Swaps in a nanobody modelled against ribonuclease VapC

The target is ribonuclease VapC from unclassified Chloroflexota, possibly one domain of it, with the sequence: MLYLDASAITKLVIDEPETAGLQDAVRGHDLVSSRVAVVEVVKAVSRANPDADPTRVLALLAFIELDAELAALAGATGDPGLRALDAIHVASALRLGPDVRSFVTYDARQSSAAHSAGLHVETPGAPRP

The starting nanobody, numbered sequentially rather than by an antibody scheme, is: QVQLVESGGGLVQAGGTLKLSCAASGSVSDFSTMAWYRQAPGKQRELVASITRRGRERYADSVKGRFTISKDNAENTLYLRMNSLKPEDTAVYYCKAISLAGGTVTYYWGQGTQVTVSS

In silico complex, binder last:
């Protein structure tokens, strides 16, 4: 299965240069994220294109709920400067463990935190630095 | 609601073979992933093998070529065939299942079955 953060899910809703590569990379995989990503994606899509509807894309994913144990893990994830939502995404993927094939993000802070936590990070369709 | 029940553990001599079973029962029968984990005394629980609903298999390096994961979809039962067993394989073996039913990720764990490999 692939874990997608809000930045990745938003690229499936809003057509961007990376979208075609992302669509190819997710094909044939089960897609998961945190329940908090629903809030993030709805707000990000509304800001970027108020006429876009994220509902069909969100229906392709299953979501990890933020329970007390996961909230505690997220609070301990990364350094103190890691933002709360980024920590929730990394902790959610860590709780799935080795069943997560890849952590898919386009956010540099989240990418760095996920990599430091031992997750395999991908940014499909992004140019090489 | 899902229950996972492991069986087939026991005491075996080094070089021996065991077959573990994990019967899944309850309201969900189509799991995204099923897996075997193990925990030796004083160690962290580790992945042994996993199989996806599409049939993709993964193995820990320490068991590749010796262990085989398989699933019987009709019986909703996960298997682990363990060949060429070593004392280092001694652990409690746990079954894990991941459901995506209803758009919610849910994890299920069995209670575990003991595998002891004597030299």
């Amino acid at each position: 299965m692939l874990y997608l953060d809000a930045s990745a899910i938003t690229k499936l809703v809003i057509d961007e240069p990376e979208t075609a590569g992302l669509q190819d990379a997710v094909r044939g995989h089960d897609l998961v994220s945190s329940r908090v990503a629903v809030v993030e994606v709805v707000k990000a899509v509304s800001r970027a294109n108020p006429d876009a509807d994220p509902t069909r894309v969100l229906a392709l994913l299953a979501f990890i709920e933020l329970d007390a144990e996961l909230a505690a893990l997220a609070g301990a994830t990364g350094d103190p400067g890691l933002r709360a939502l980024d920590a929730i995404h990394v902790a959610s993927a860590l709780r799935l463990g080795p069943d997560v094939r890849s952590f898919v993000t386009y956010d540099a802070r989240q990418s760095s935190a996920a990599h430091s936590a031992g997750l395999h990070v991908e940014t499909p369709g992004a140019p090489r630095p | 609601q899902v229950q996972l029940v492991e069986s087939g553990g026991g005491l075996v001599q080094a070089g021996g073979t065991l077959k573990l079973s994990c019967a899944a029962s309850g309201s969900v029968s189509d799991f995204s992933t099923m897996a075997w984990y193990r925990q030796a005394p004083g160690k962290q629980r580790e992945l042994v093998a996993s199989i996806t609903r599409r049939g993709r298999e993964r193995y820990a390096d320490s068991v590749k070529g010796r262990f085989t994961i398989s699933k019987d979809n009709a019986e909703n039962t996960l298997y682990l065939r363990m060949n060429s067993l070593k004392p280092e394989d001694t652990a409690v073996y746990y079954c894990k299942a991941i459901s995506l039913a209803g758009g919610t990720v849910t994890y299920y764990w069995g209670q575990g079955t003991q595998v002891t490999v004597s030299s």

All structures and binding outcomes described here are computer predictions, not measurements.

Mutant 1 carries S32D/S50A and shows a large predicted loss against the starting design, which remains the incumbent, or running best. The binder's S32, in CDR1, hydrogen-bonds to target D30, and aspartate puts a like charge there instead. The salt bridge from binder R53 to the same residue also disappears. Position 50 in CDR2 only grazes target D99 as either residue, so repulsion is the likelier cause.

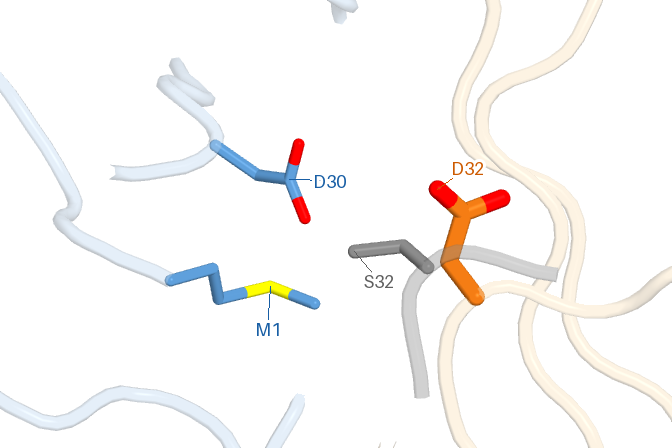
S32D is shown near target M1 and D30, with the old side chain gray, the new one orange and target residues blue. Here and below, any dashes link polar atoms that lie close in one sampled model; the discussion ignores those that don't recur across predictions.

Mutant 2, K96N/L100N in CDR3, also gives a large predicted loss. In the incumbent, K96 forms a salt bridge with target D99 and a hydrogen bond to the backbone of target L96, while L100 rests against target D30, V32 and A62. Asparagine has neither lysine's charge nor its reach, but the mutant cannot be placed reliably, so the effect of each swap is unclear.

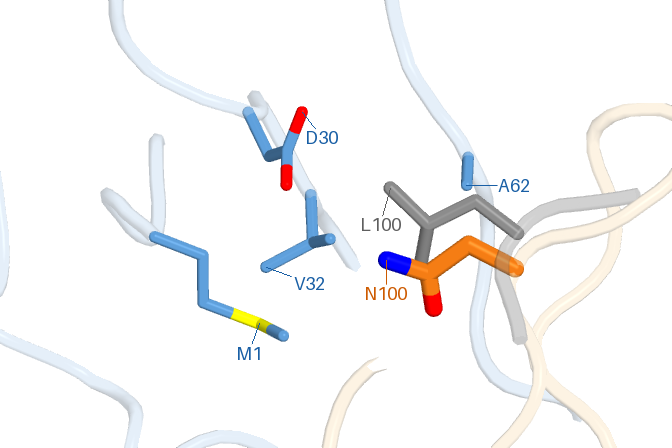
L100N is shown with target M1, D30, V32 and A62.

A35L/I98P/G103D, in mutant 3, brings a large predicted loss. The binder's A35 in CDR1 originally skims target D99. In CDR3, I98 lies against target M1 and D99, and G103 pairs backbone to backbone with the target strand at F63. No dependable complex emerges. Added bulk, a proline constraint and the loss of a flexible glycine could each contribute.

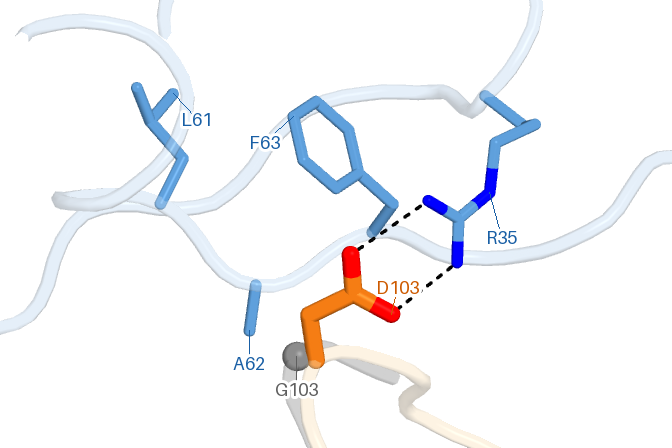
G103D is shown with target R35, L61, A62 and F63.

Mutant 4 combines S32N/R54L, for a predicted loss. N32 keeps the hydrogen bond to target D30, but leucine in CDR2 gives up the contact that R54 makes with target G28. The hydrogen bond from framework Y37 to target D99 goes too, suggesting that preserving the bond at 32 is not enough to preserve the fit.

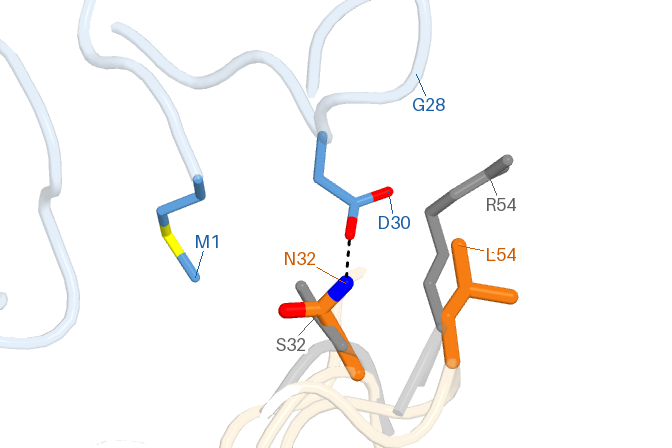
S32N/R54L is shown with target M1, G28 and D30.

With L100I/T104N, mutant 5 registers a large predicted loss. The swaps alter the branching of the side chain beside target V32 and A62 and replace the CDR3 threonine that hydrogen-bonds to target R35. Both are chemically modest, yet the binder's position becomes uncertain, and the contacts do not explain why.

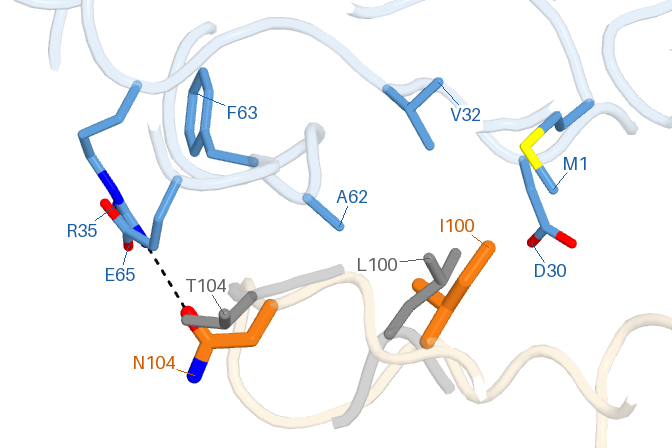
L100I/T104N is shown with target M1, D30, V32, R35, A62, F63 and E65.

Mutant 6, S32R/G103V, yields a large predicted loss. Arginine could in principle complement target D30, but no trustworthy arrangement is found. Branched valine permits fewer backbone conformations than glycine and may disturb the pairing with target F63.

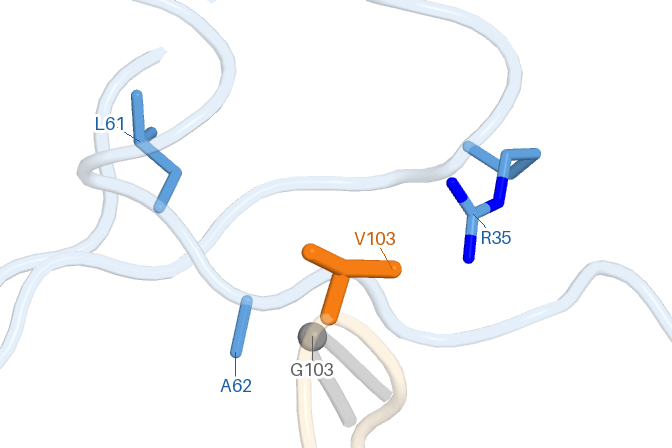
G103V is shown with target R35, L61 and A62.

For mutant 7, S32K/G103V, the result is again a large predicted loss. Offering target D30 a different positive side chain leaves the complex just as unresolved. The shared valine is a suspect, though it is never tested alone.

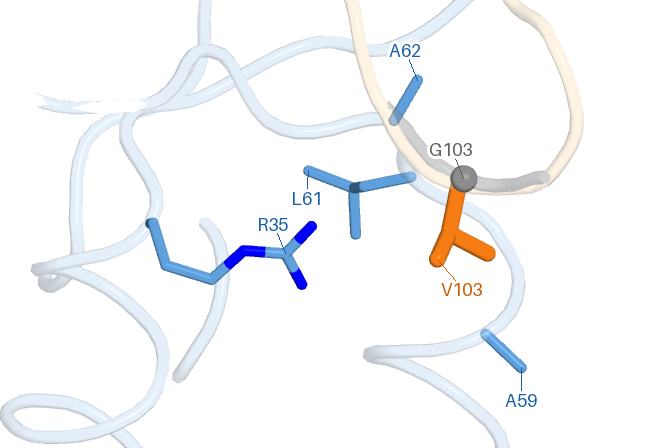
G103V is shown with target R35, A59, L61 and A62.

Mutant 8 introduces A35H/R58Q and takes a large predicted loss. Histidine reaches target D99 and hydrogen-bonds to it, but binder Y37 loses its own bond to that residue, so one partner seems merely to displace another. In CDR2, the shorter glutamine drops R58's hydrogen bond to the backbone of target P98. Binder L100 also leaves target V32.

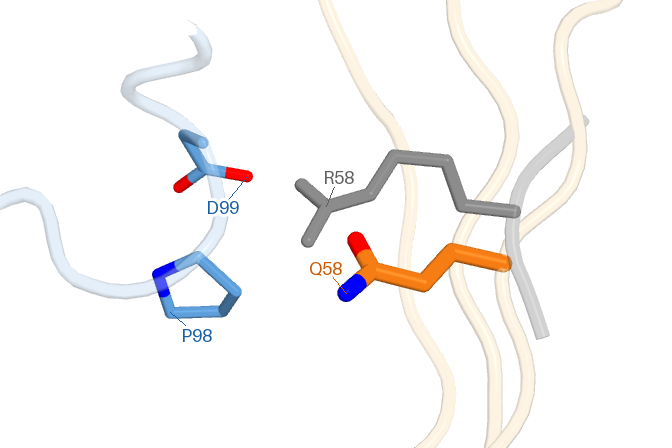
R58Q is shown with target P98 and D99.

S32R/R53N/R54Y gives mutant 9 a predicted loss. R32 forms a salt bridge with target D30, replacing the one surrendered by R53, but neither N53 nor Y54 holds a lasting target contact, and binder L100 slips off target V32. Supplying the charge from CDR1 apparently does not make up for detaching these CDR2 residues.

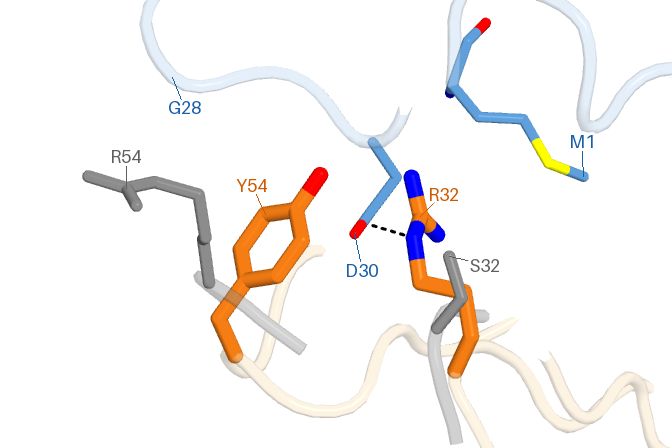
S32R/R54Y is shown with target M1, G28 and D30.

Mutant 10, R54Y/Y107I, produces a predicted gain and becomes the incumbent. Where R54 touches only target G28, tyrosine lies along G28, H29 and D30 and hydrogen-bonds to D30. Binder R56 now meets target H29. In CDR3, I107 keeps the hydrophobic contact with target L96 but lets go of R95. The ring's broader coverage of the loop is a plausible benefit, though I107 may share the credit. Since Y54 makes no lasting contact in mutant 9, its fit probably depends on its neighbors.

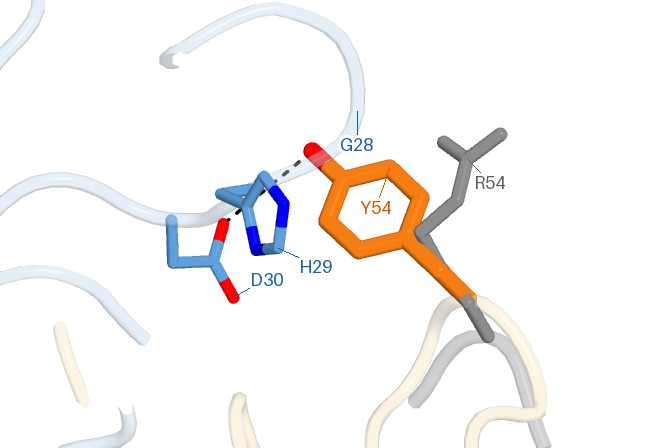
R54Y is shown with target G28, H29 and D30.

Mutant 11 adds S32Y/V105E to this new incumbent, with a large predicted loss. The CDR3 residue V105 sits against target V32, A62, F63 and I64 and shares a backbone hydrogen bond with F63. Glutamate brings charge to this nonpolar patch, while tyrosine adds bulk beside target D30. Either could account for the lack of a well-defined complex.

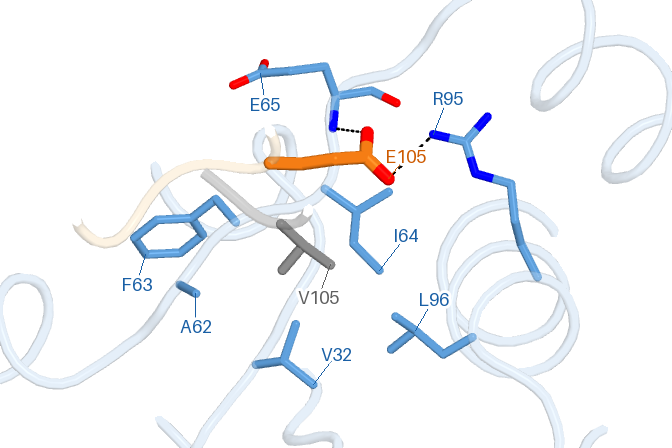
V105E is shown with target V32, A62, F63, I64, E65, R95 and L96.

In mutant 12, S32T/T104I leads to a predicted loss. T32 retains the hydrogen bond to target D30 and adds contact with target M1. Isoleucine, lacking threonine's hydroxyl, cannot hydrogen-bond to target R35 and only brushes the surface, which may explain the decline. Binder R56 also parts from target H29.

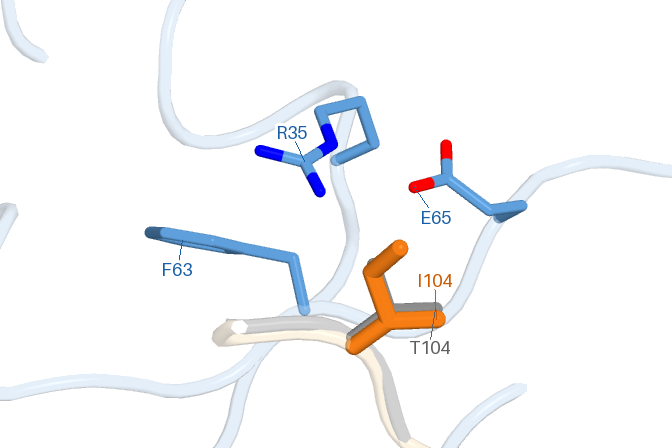
T104I is shown with target R35, F63 and E65.

Mutant 13, R58N/L100V, comes out as a predicted loss. Asparagine, like glutamine earlier, fails to maintain the bond to the backbone of target P98, suggesting that arginine's reach matters. The smaller V100 keeps target A62 but loses D30 and V32, and the two effects cannot be separated.

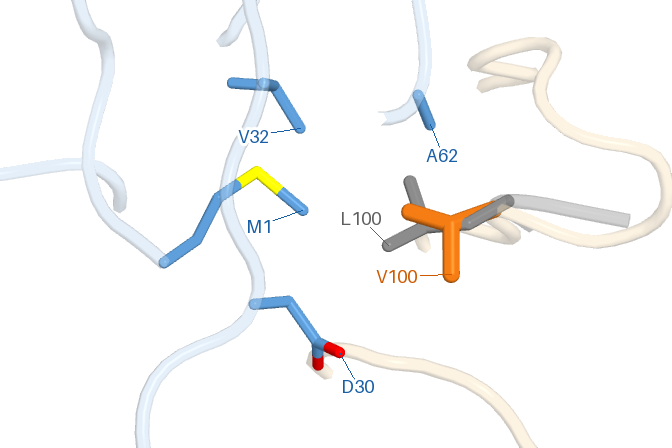
L100V is shown with target M1, D30, V32 and A62.

T33S/R56K/L100Y results in a large predicted loss for mutant 14. Y100 touches the same target residues as leucine, but S33 in CDR1 loses threonine's contact with target D99, and K56 loses arginine's contacts with target H29 and the G28 backbone. Binder S32 also stops bonding to target D30, and Y54 leaves target G28 and H29. The damage appears to spread across CDR1 and CDR2.

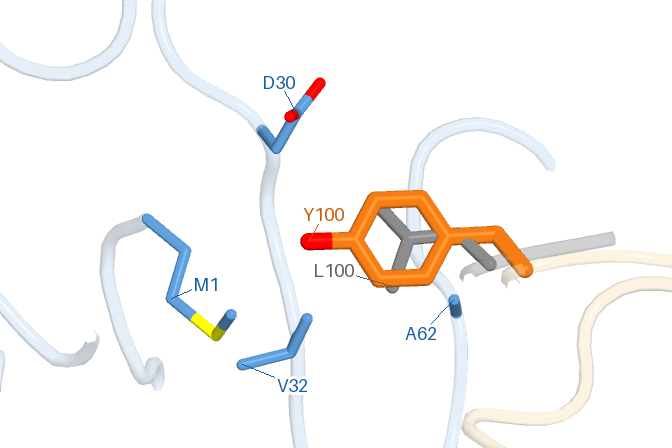
L100Y is shown with target M1, D30, V32 and A62.

Mutant 15 pairs S32D/G103D and shows a large predicted loss. D103 keeps the backbone bond to target F63 and gains a salt bridge with target R35, so glycine is not essential for that pairing. D32, however, again faces target D30, and binder R53 again loses its salt bridge, pointing to repulsion as in mutant 1. Binder T33 and Y54 also lose contact with target D99 and G28, respectively.

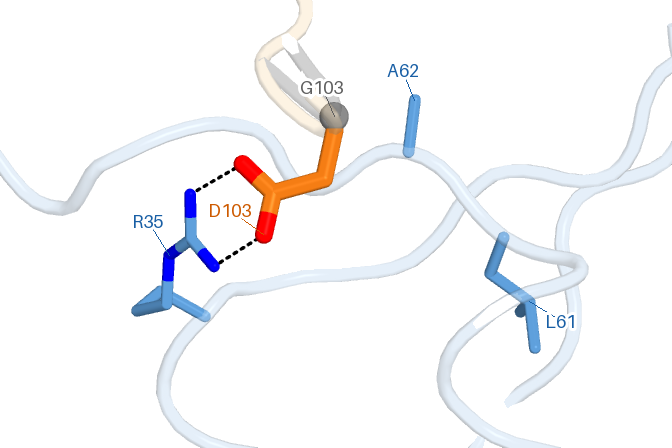
G103D is shown with target R35, L61 and A62.

Mutant 16, R56D/L100G/V105A, gives a predicted gain and replaces the incumbent. D56 has no lasting target contact, but the swap removes a positive charge near target R101. G100 scarcely meets target A62, while A105 leaves target V32 and keeps A62, I64 and the backbone bond to F63. Binder I98 gains contact with target L96, and S32 and R53 settle against target D30, although S32 and Y54 lose their hydrogen bonds to it. Less repulsion or a closer fit of the trimmed CDR3 may outweigh the lost contacts, but no swap is isolated.

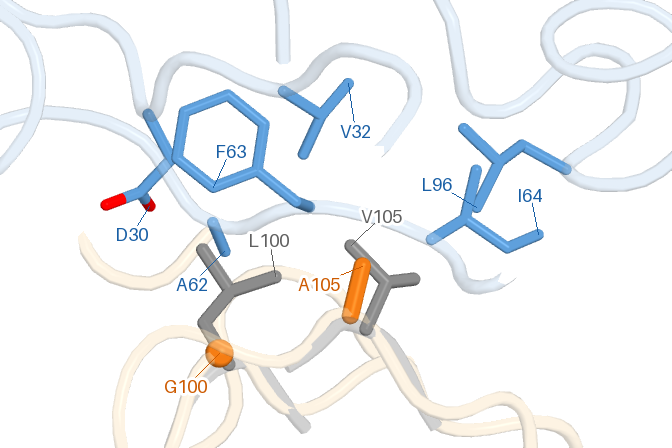
V105A/L100G is shown with target D30, V32, A62, F63, I64 and L96.

F31I/S32A, made on that incumbent, gives mutant 17 a predicted gain, and both swaps are carried forward. Position 31 in CDR1 has no persistent target contact before or after. Alanine rests against target D30 as serine does, shedding a hydroxyl that no longer bonds to it, and binder T33 shifts from target D99 to M1. These small changes do not clearly explain the gain.

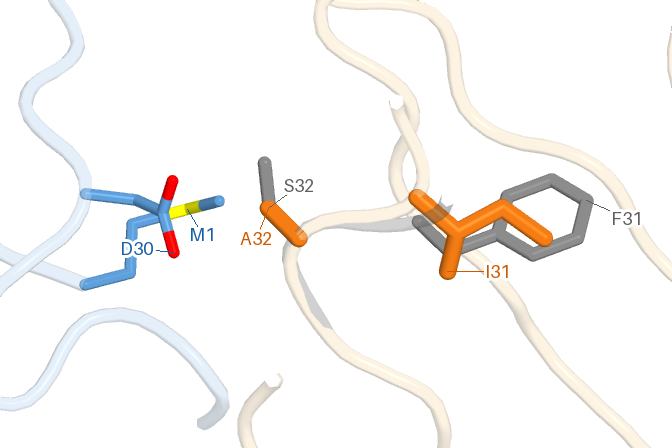
S32A/F31I is shown with target M1 and D30.

Mutant 18 carries G103L/T104Y, and the outcome is a large predicted loss. Both swaps add bulk where the incumbent bonds to the backbone of target F63 and to target R35. The binder has no reliable placement, possibly because this stretch of CDR3 becomes crowded against the target.

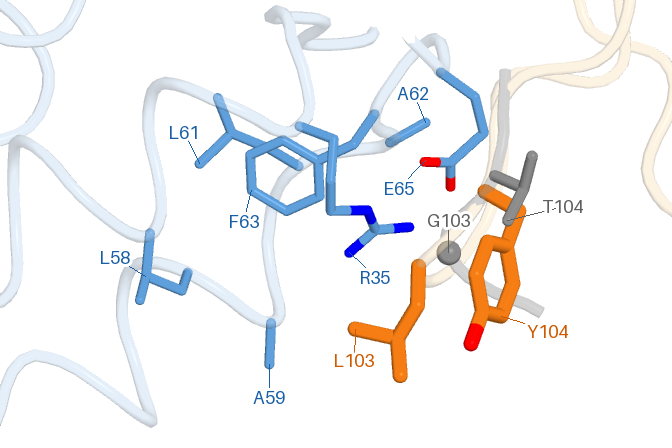
G103L/T104Y is shown with target R35, L58, A59, L61, A62, F63 and E65.

The best design overall is mutant 17, carrying F31I/S32A/R54Y/R56D/L100G/V105A/Y107I. It has a confidently modelled interface and a large predicted gain over the start, and its sequence is: QVQLVESGGGLVQAGGTLKLSCAASGSVSDIATMAWYRQAPGKQRELVASITRYGDERYADSVKGRFTISKDNAENTLYLRMNSLKPEDTAVYYCKAISGAGGTATIYWGQGTQVTVSS

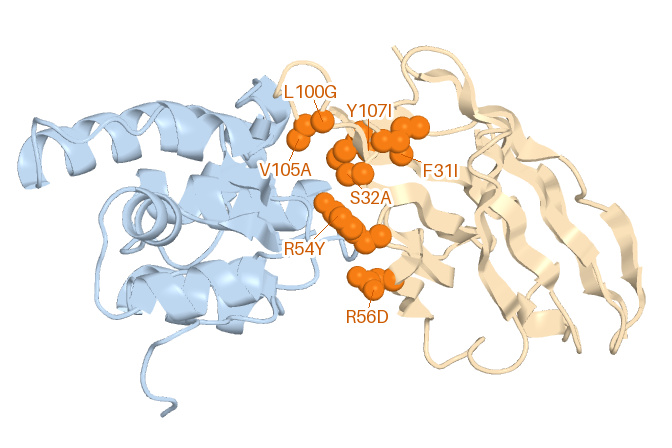
The whole final complex is shown with the target pale blue, the binder pale orange and side chains that differ from the start as orange spheres.

The predictions favor a binder that engages three parts of this target. Along the A62–I64 strand, CDR3 makes backbone bonds to target F63 through positions 103 and 105. The preferred residues are glycine at 103, hydroxyl-bearing threonine at 104 for target R35, and a small nonpolar side chain at 105. Position 100 can do without a side chain, at least alongside D56 and A105.

Around target R95–D99, the favored design keeps positive K96 and the hydroxyl of Y37 for target D99, and the long R58 for the backbone of target P98. Binder L47 supplies nonpolar contact with target P98, as I98 and I107 do with target L96. At the target's G28–D30 loop, the predictions favor positive R53, aromatic Y54 and a small, uncharged residue at 32, with binder T33 and I98 against nearby target M1.

They disfavor negative charge at binder position 32 or 105, larger residues at 35, any tested replacement of G103 or T104, and shortening R58. Every mutant combines swaps, so these preferences are inferences, best supported where a pattern recurs, as with aspartate facing target D30.